# Nanobody design against an AraC family ligand binding domain

The target was an AraC family ligand binding domain-containing protein from Acinetobacter baumannii, and the sequence used may cover just one domain. The site comprised a strand and its neighbouring helices and loops. The binder was a 121-residue nanobody (VHH), numbered sequentially along its chain like the target, with no antibody scheme applied. All structures and reported effects come from a computed assessment of the interface, not from measurement.

Target sequence: LDTHSHRRAQFLYAPEGLMKVETEDGQWLVLPYSGVWIPAGKPHRVWLSKVSTYSLYIEVSNAPRQANYCEVIRVSPLLHQLLIQANQLPIDYQRAGRDGSLIDLLLYELEAAPALPLFIPLPHNTLLSKQC

Starting design: QVQLVESGGGLVQAGGSLRLSCAASGFKFRISAMAWYRQAPGKEREWVAAIDSSSGSTRYADSVKGRFTISRDNAKNTVYLQMNSLKPEDTAVYYCNVRRIIASFLKLEYWGQGTQVTVSA

Modelled complex:
Amino acid sequence: LDTHSHRRAQFLYAPEGLMKVETEDGQWLVLPYSGVWIPAGKPHRVWLSKVSTYSLYIEVSNAPRQANYCEVIRVSPLLHQLLIQANQLPIDYQRAGRDGSLIDLLLYELEAAPALPLFIPLPHNTLLSKQC
Amino acid sequence: QVQLVESGGGLVQAGGSLRLSCAASGFKFRISAMAWYRQAPGKEREWVAAIDSSSGSTRYADSVKGRFTISRDNAKNTVYLQMNSLKPEDTAVYYCNVRRIIASFLKLEYWGQGTQVTVSA
């Protein structure tokens, strides 16, 4: 949760609180029951309202969304539970079984989730650390 | 539901000590690597310490080596940060963190809400 970029795409979700995500294009307000998709390599900064967060970091070749800009997406009750259950998988789970299907469905639900029009223009500031 | 609940923060004089705790639930704690991060006002969140699941190996940021000790108690699903010889520059919100590699293409990360540590001169 700092001003940087990374090679993996990120899905950032705070089920019980508010987040703001800032990029060079503006800011995105992320409400409860929503998460933000952050494309691979996209510089960003995140502010939190004293909440716990989930993040997924997904290799570009497996990324379920292809947009090159941030998207706020709705997190269905199903996607919420898939995110929670993924944290309970054993290290050596079977890809061909139920646990592998859980991961496949998680990615499918991320792909299918609708984007929400929650973009908020930022004041004219750089995305560098001078303006926090 | 995954929960990381940090506690043990507070106000302390420079040179003093605090022990932070992070109670964890909702995931397989024993096989998860755990870390502490901190964020001072107006600064980027920075890594402080980490402890591996399999080896129990610990790693520390240079700024805290020799002063801070991370440990874990798998029976209590709790990770600790013992902070000794505290300095005013250690003032920050301290966050507990867990990361899991689920597949070669997928990592998960979860953060707690943080606990405030304030070190007065």

In the starting model, the binder's CDR3 and the framework just after it ran alongside the target strand, pairing backbone to backbone with target T53, S55, Y57 and E59. CDR3 side chains reached target L56, I58 and the nearby helices, while CDR1 lay against target N87 to I91.

## 1. E109L

E109L, in CDR3, left predicted affinity about the same, and the starting design was kept. Binder E109 had paired with the backbone of target S55 and had both hydrogen bonded to and rested against target Y57. Leucine lost the bond to Y57 but preserved the pairing and packing. That bond may have mattered little, or small shifts elsewhere made up for it.

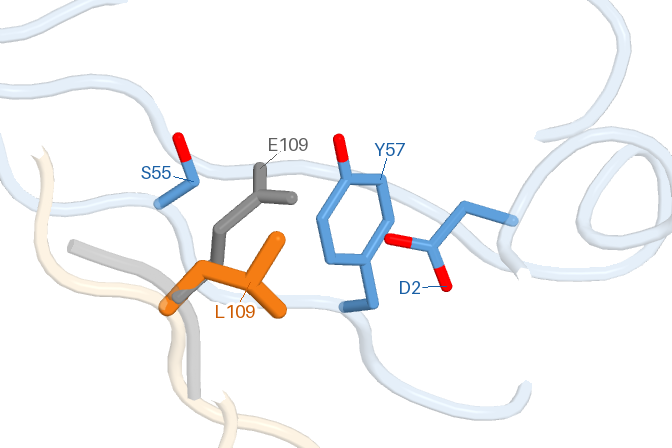
E109L beside target D2, S55 and Y57, with the old side chain gray, the new one orange and target residues blue. Dashes in these pictures mark polar contacts in a single prediction; the text counts only contacts that most of the models share.

## 2. I102W

The I102W variant was predicted to bind far more weakly and was dropped. Binder I102, in CDR3, had sat against target Y93 and I103, with a backbone hydrogen bond to Y93. With tryptophan, the binder could not be placed reliably. The indole ring may have been too bulky for this spot between loop and helix.

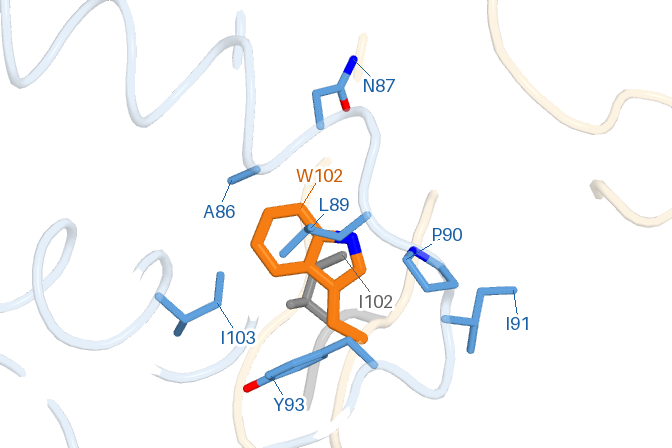
I102W with target A86, N87, L89, P90, I91, Y93 and I103.

## 3. L106N

Predicted affinity fell sharply with L106N, which was discarded. Binder L106, in CDR3, had nestled among target L56, I58 and I103, all aliphatic. The variant gave no dependable model of the complex. Asparagine is smaller and polar, and these side chains offer its amide no hydrogen bond partner, which probably explains the loss.

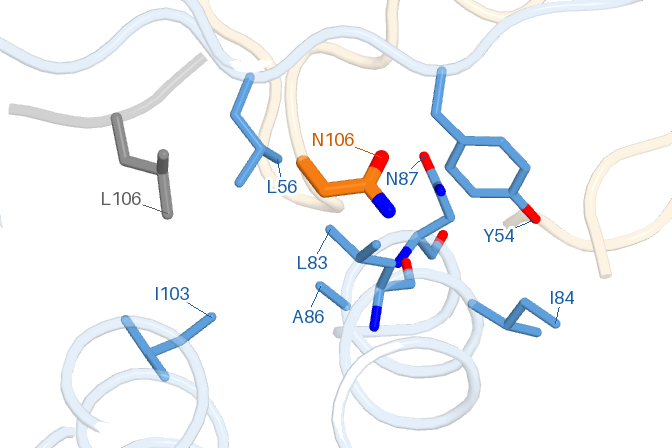
L106N laid onto the earlier design's pose, near target L56, I58 and I103's surroundings, with target Y54, L56, I84, A86, N87 and I103 among the residues drawn.

## 4. R100K+S104I

Together, R100K+S104I were predicted to bind much worse, so neither was kept. In CDR3, binder R100 had hydrogen bonded to the backbone of target N87 and L89, and the backbone of S104 to target R8. The variant's position on the target was uncertain. Lysine has fewer hydrogen bond donors than arginine, and a branched isoleucine could restrict the loop's shape, but this trial could not separate the two.

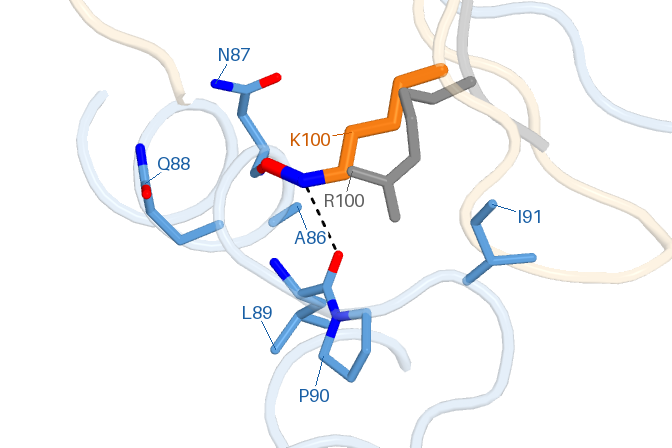
R100K beside the target stretch from A86 to I91.

## 5. F29Y

F29Y was predicted to bind better and became the best design so far. Binder F29, in CDR1, had made no consistent contact, whereas tyrosine lay against target Q88, L89 and P90. Its hydroxyl may suit a partly exposed loop surface.

The rest of the interface adjusted too. Binder I102 exchanged its hydrogen bond to target Y93 for backbone pairing with D92, and binder F105 reached target R95, while binder K28 left target L89 and binder I31 left target I91. The gain therefore need not have come from the tyrosine's own contacts.

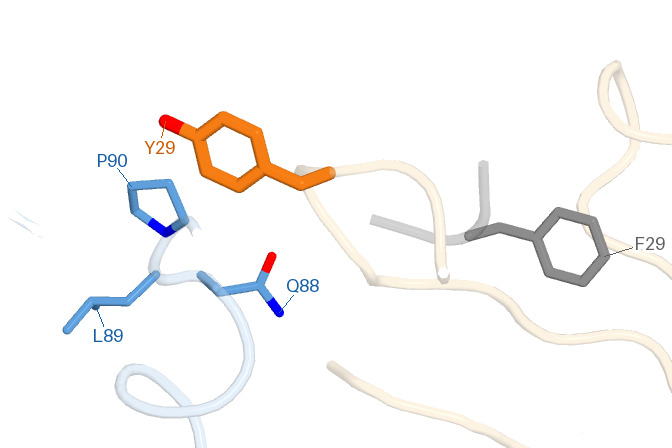
F29Y against target Q88, L89 and P90, with the old binder laid onto the new pose.

## 6. F105L+E109M

With F105L+E109M, predicted affinity decreased steeply from the best design so far, and the pair was rejected. Binder F105, in CDR3, had paired with the backbone of target E59 and packed against E59, N62, R95 and I103. Binder E109 had engaged target S55 and Y57. No trustworthy arrangement emerged for the variant. Since position 109 had accepted leucine, losing the aromatic ring at 105 was the likelier cause, though neither replacement was tested alone.

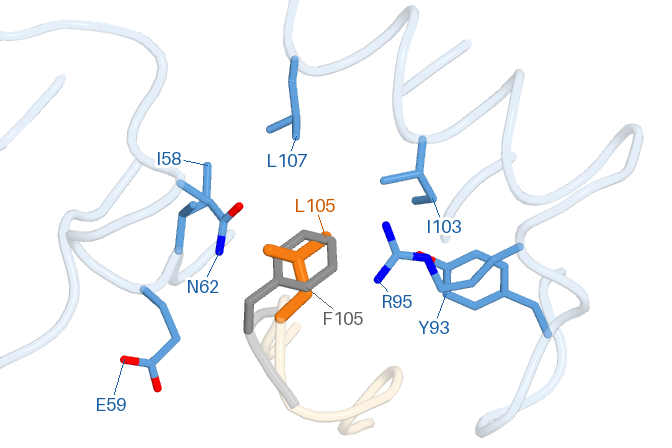
F105L with target I58, E59, N62, Y93, R95, I103 and L107.

## 7. F105W+K107L

The F105W+K107L variant was predicted to bind more tightly, and both replacements were carried forward alongside F29Y. Binder W105 kept the contacts with target E59, N62 and I103, left R95, and added target I58 and L107. Binder K107 had placed its positive charge near target R8. Leucine removed that pairing of like charges while still lying on target Y57 and bonding to its backbone. Fuller hydrophobic packing, relief of repulsion or both could account for the gain.

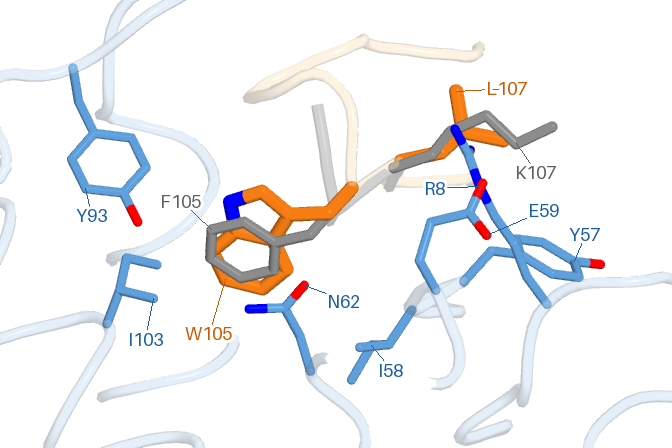
F105W+K107L with target R8, Y57, I58, E59, N62, Y93 and I103.

## 8. R100K

On its own, R100K made little difference to predicted affinity, and arginine stayed. Lysine formed the same hydrogen bonds to the backbone of target N87 and L89, suggesting that either long, positive side chain could serve those carbonyls. Nearby, binder Y110 lost touch with target N87 and binder L108 took up contact with it. The result cast suspicion on S104I in trial 4, although the surrounding design had since changed.

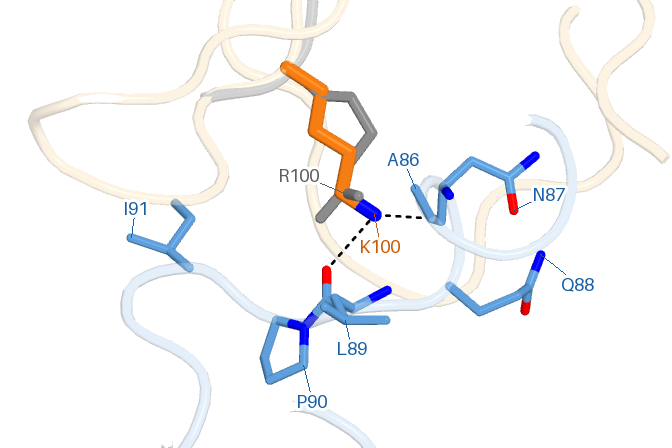
R100K near target A86, N87, Q88, L89, P90 and I91.

## 9. I102S+L107H

I102S+L107H was predicted to bind far worse and was set aside. Binder I102 had packed against target L89 and Y93 and paired with the backbone of D92, but serine retained only the Y93 contact. Binder H107 kept leucine's interactions with target Y57 and also touched and hydrogen bonded to R8, while binder L108 lost target A86. The weakened hold on the target loop at 102 was a plausible cause, though histidine may have contributed.

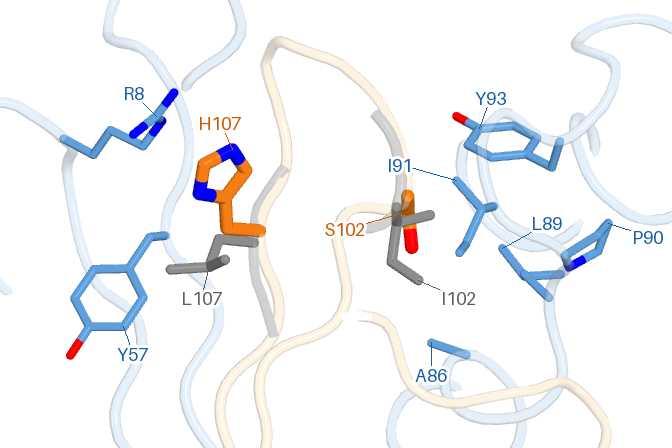
I102S+L107H with target R8, Y57, A86, L89, P90, I91 and Y93.

## 10. W105N+E109M

A large decrease in predicted affinity followed W105N+E109M, and the best design so far stood. Binder W105 had spanned target I58, E59, N62, I103 and L107, and binder E109 had bonded to target S55 and Y57. The variant had no convincing bound structure. A small polar asparagine could hardly cover the same surface as tryptophan. However, E109M was present both here and in trial 6, so its role remained unresolved.

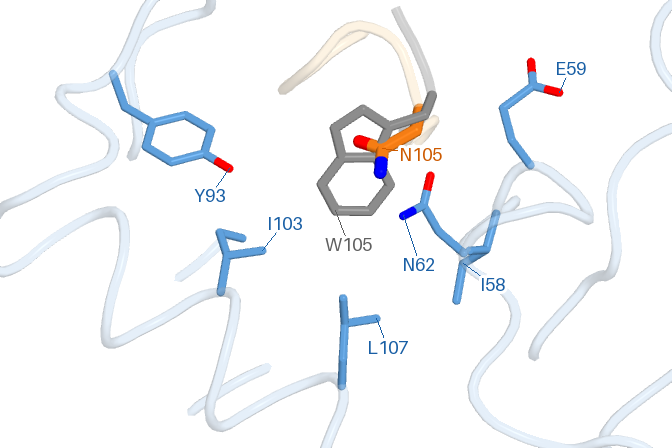
W105N with target I58, E59, N62, Y93, I103 and L107.

## 11. G26I+Y29S

The CDR1 pair G26I+Y29S was predicted to bind about as well as the best design so far and was not adopted. The backbone of binder G26 had hydrogen bonded to target N87 and Q88, and with isoleucine only the Q88 bond remained. Serine gave up the packing of binder Y29 on target Q88, L89 and P90, while binder Q113 gained a backbone hydrogen bond to target S52. The tyrosine's contacts thus appeared dispensable here, unless other changes compensated.

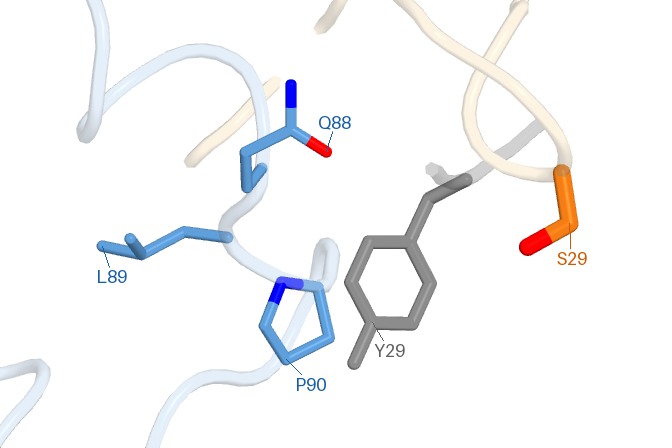
Y29S beside target Q88, L89 and P90.

## 12. I102D

I102D greatly decreased predicted affinity and was not retained. Binder I102 had lain against target L89 and Y93 and paired with D92, whereas the aspartate variant could not be positioned with confidence. Burying a carboxylate against hydrophobic side chains is costly, and the nearby negative charge of target D92 may have added to the penalty.

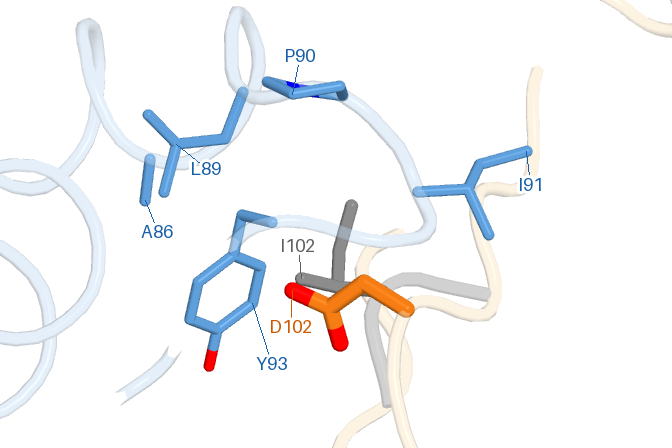
I102D with target A86, L89, P90, I91 and Y93.

## 13. Y29W+L106A

The Y29W+L106A variant was predicted to bind more weakly, so both replacements were dropped. Binder W29 found no lasting contact where tyrosine had met target Q88, L89 and P90. Binder L106 had packed against target L56, but alanine only grazed L56 and Y57. Elsewhere, binder I102 lost target D92 and Y93, and binder S104 lost target R8, despite new contacts from binder V2, L4 and I31. Given trials 3 and 11, the shortened side chain at 106 was the stronger suspect, perhaps because it loosened CDR3.

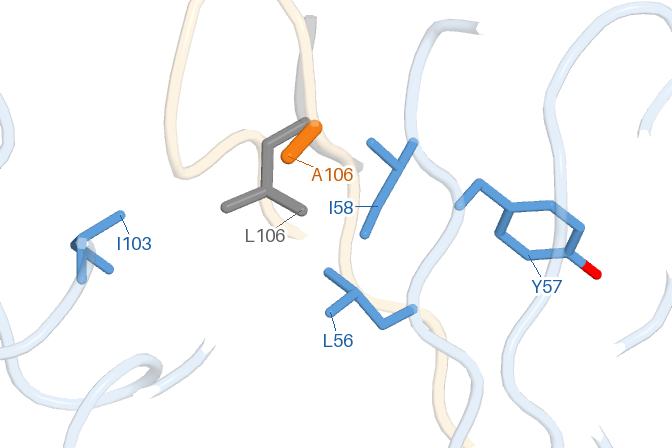
L106A with target L56, Y57, I58 and I103.

## 14. I102L

Predicted affinity was essentially unchanged by I102L, and isoleucine remained. Leucine reproduced the packing against target L89 and Y93 and the backbone pairing with D92, and binder K28 gained a backbone hydrogen bond to target Q88. Set beside the tryptophan, serine and aspartate variants, this suggested that size and hydrophobicity mattered more at 102 than exact branching.

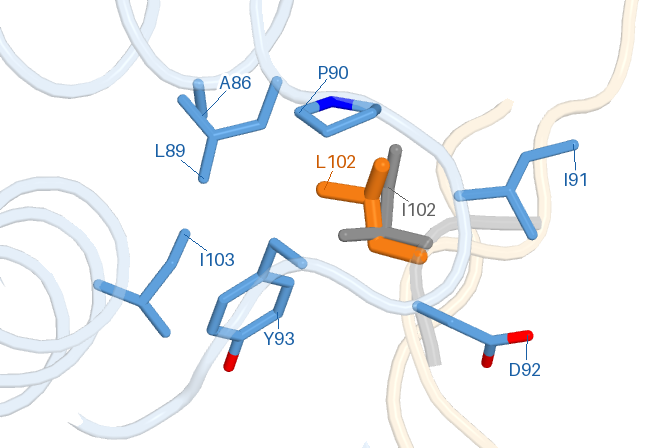
I102L with target A86, L89, P90, I91, D92, Y93 and I103.

## 15. L108Q

With L108Q, predicted affinity increased, and the replacement was kept. Binder L108, in CDR3, had rested against target L56 and A86. Glutamine instead packed against target Y54 and hydrogen bonded both to it and to the backbone of A86. Its amide probably suited this spot because polar partners were available on both strand and helix. In CDR1, binder K28 also gained a backbone hydrogen bond to target Q88, and binder R30 reached target I91.

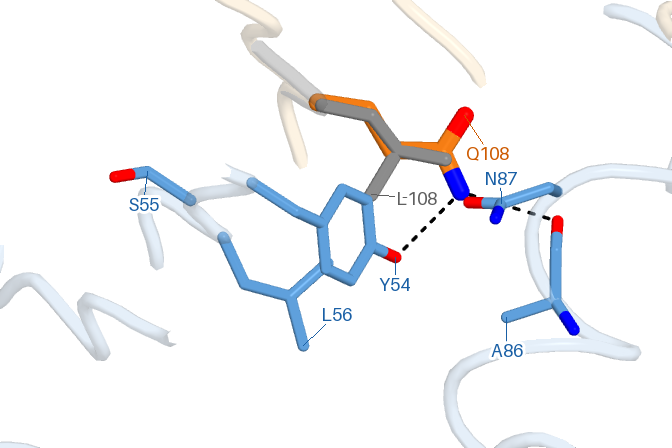
L108Q with target Y54, S55, L56, A86 and N87.

## The final design

The best design overall carried F29Y+F105W+K107L+L108Q. It was predicted to bind far better than the starting design, with moderate confidence in the modelled interface.

Final sequence: QVQLVESGGGLVQAGGSLRLSCAASGFKYRISAMAWYRQAPGKEREWVAAIDSSSGSTRYADSVKGRFTISRDNAKNTVYLQMNSLKPEDTAVYYCNVRRIIASWLLQEYWGQGTQVTVSA

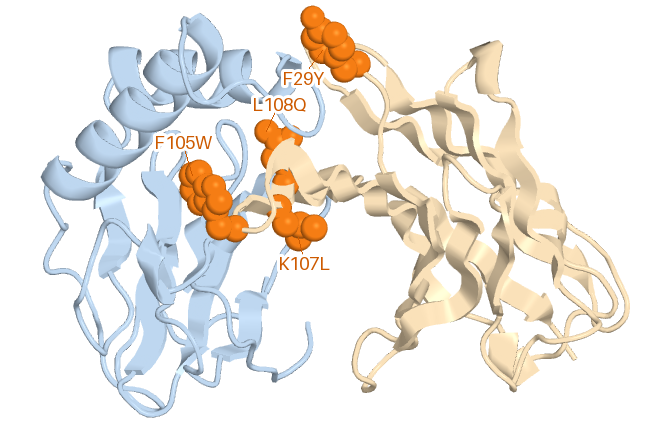
The whole final complex, with the target pale blue, the binder pale orange and side chains that differ from the start as orange spheres.

## What this target wants from a binder

The predictions favored a binder led by CDR3, with backbone pairing from positions 105, 107, 109 and 111 to target E59, Y57, S55 and T53. Its side chains did best with a medium aliphatic residue at 102, isoleucine or leucine, against target Y93 and L89, and with leucine at 106 against target L56 and I103. A large aromatic was favored at 105, and leucine at 107, near target R8, although tryptophan and leucine were only tested there as a pair.

Polar groups were favored where they had partners: glutamine at binder 108 for target Y54 and A86, and arginine or lysine at 100 for the backbone of target N87 and L89. Binder 109 accepted glutamate or leucine. Tyrosine improved on phenylalanine at 29, though its contacts did not appear essential.

The predictions argued most directly against tryptophan or aspartate at binder 102 and asparagine at 106. Evidence from paired replacements also counseled against serine at 102, alanine at 106 and smaller, nonaromatic residues at 105, and left S104I, L107H and E109M in doubt.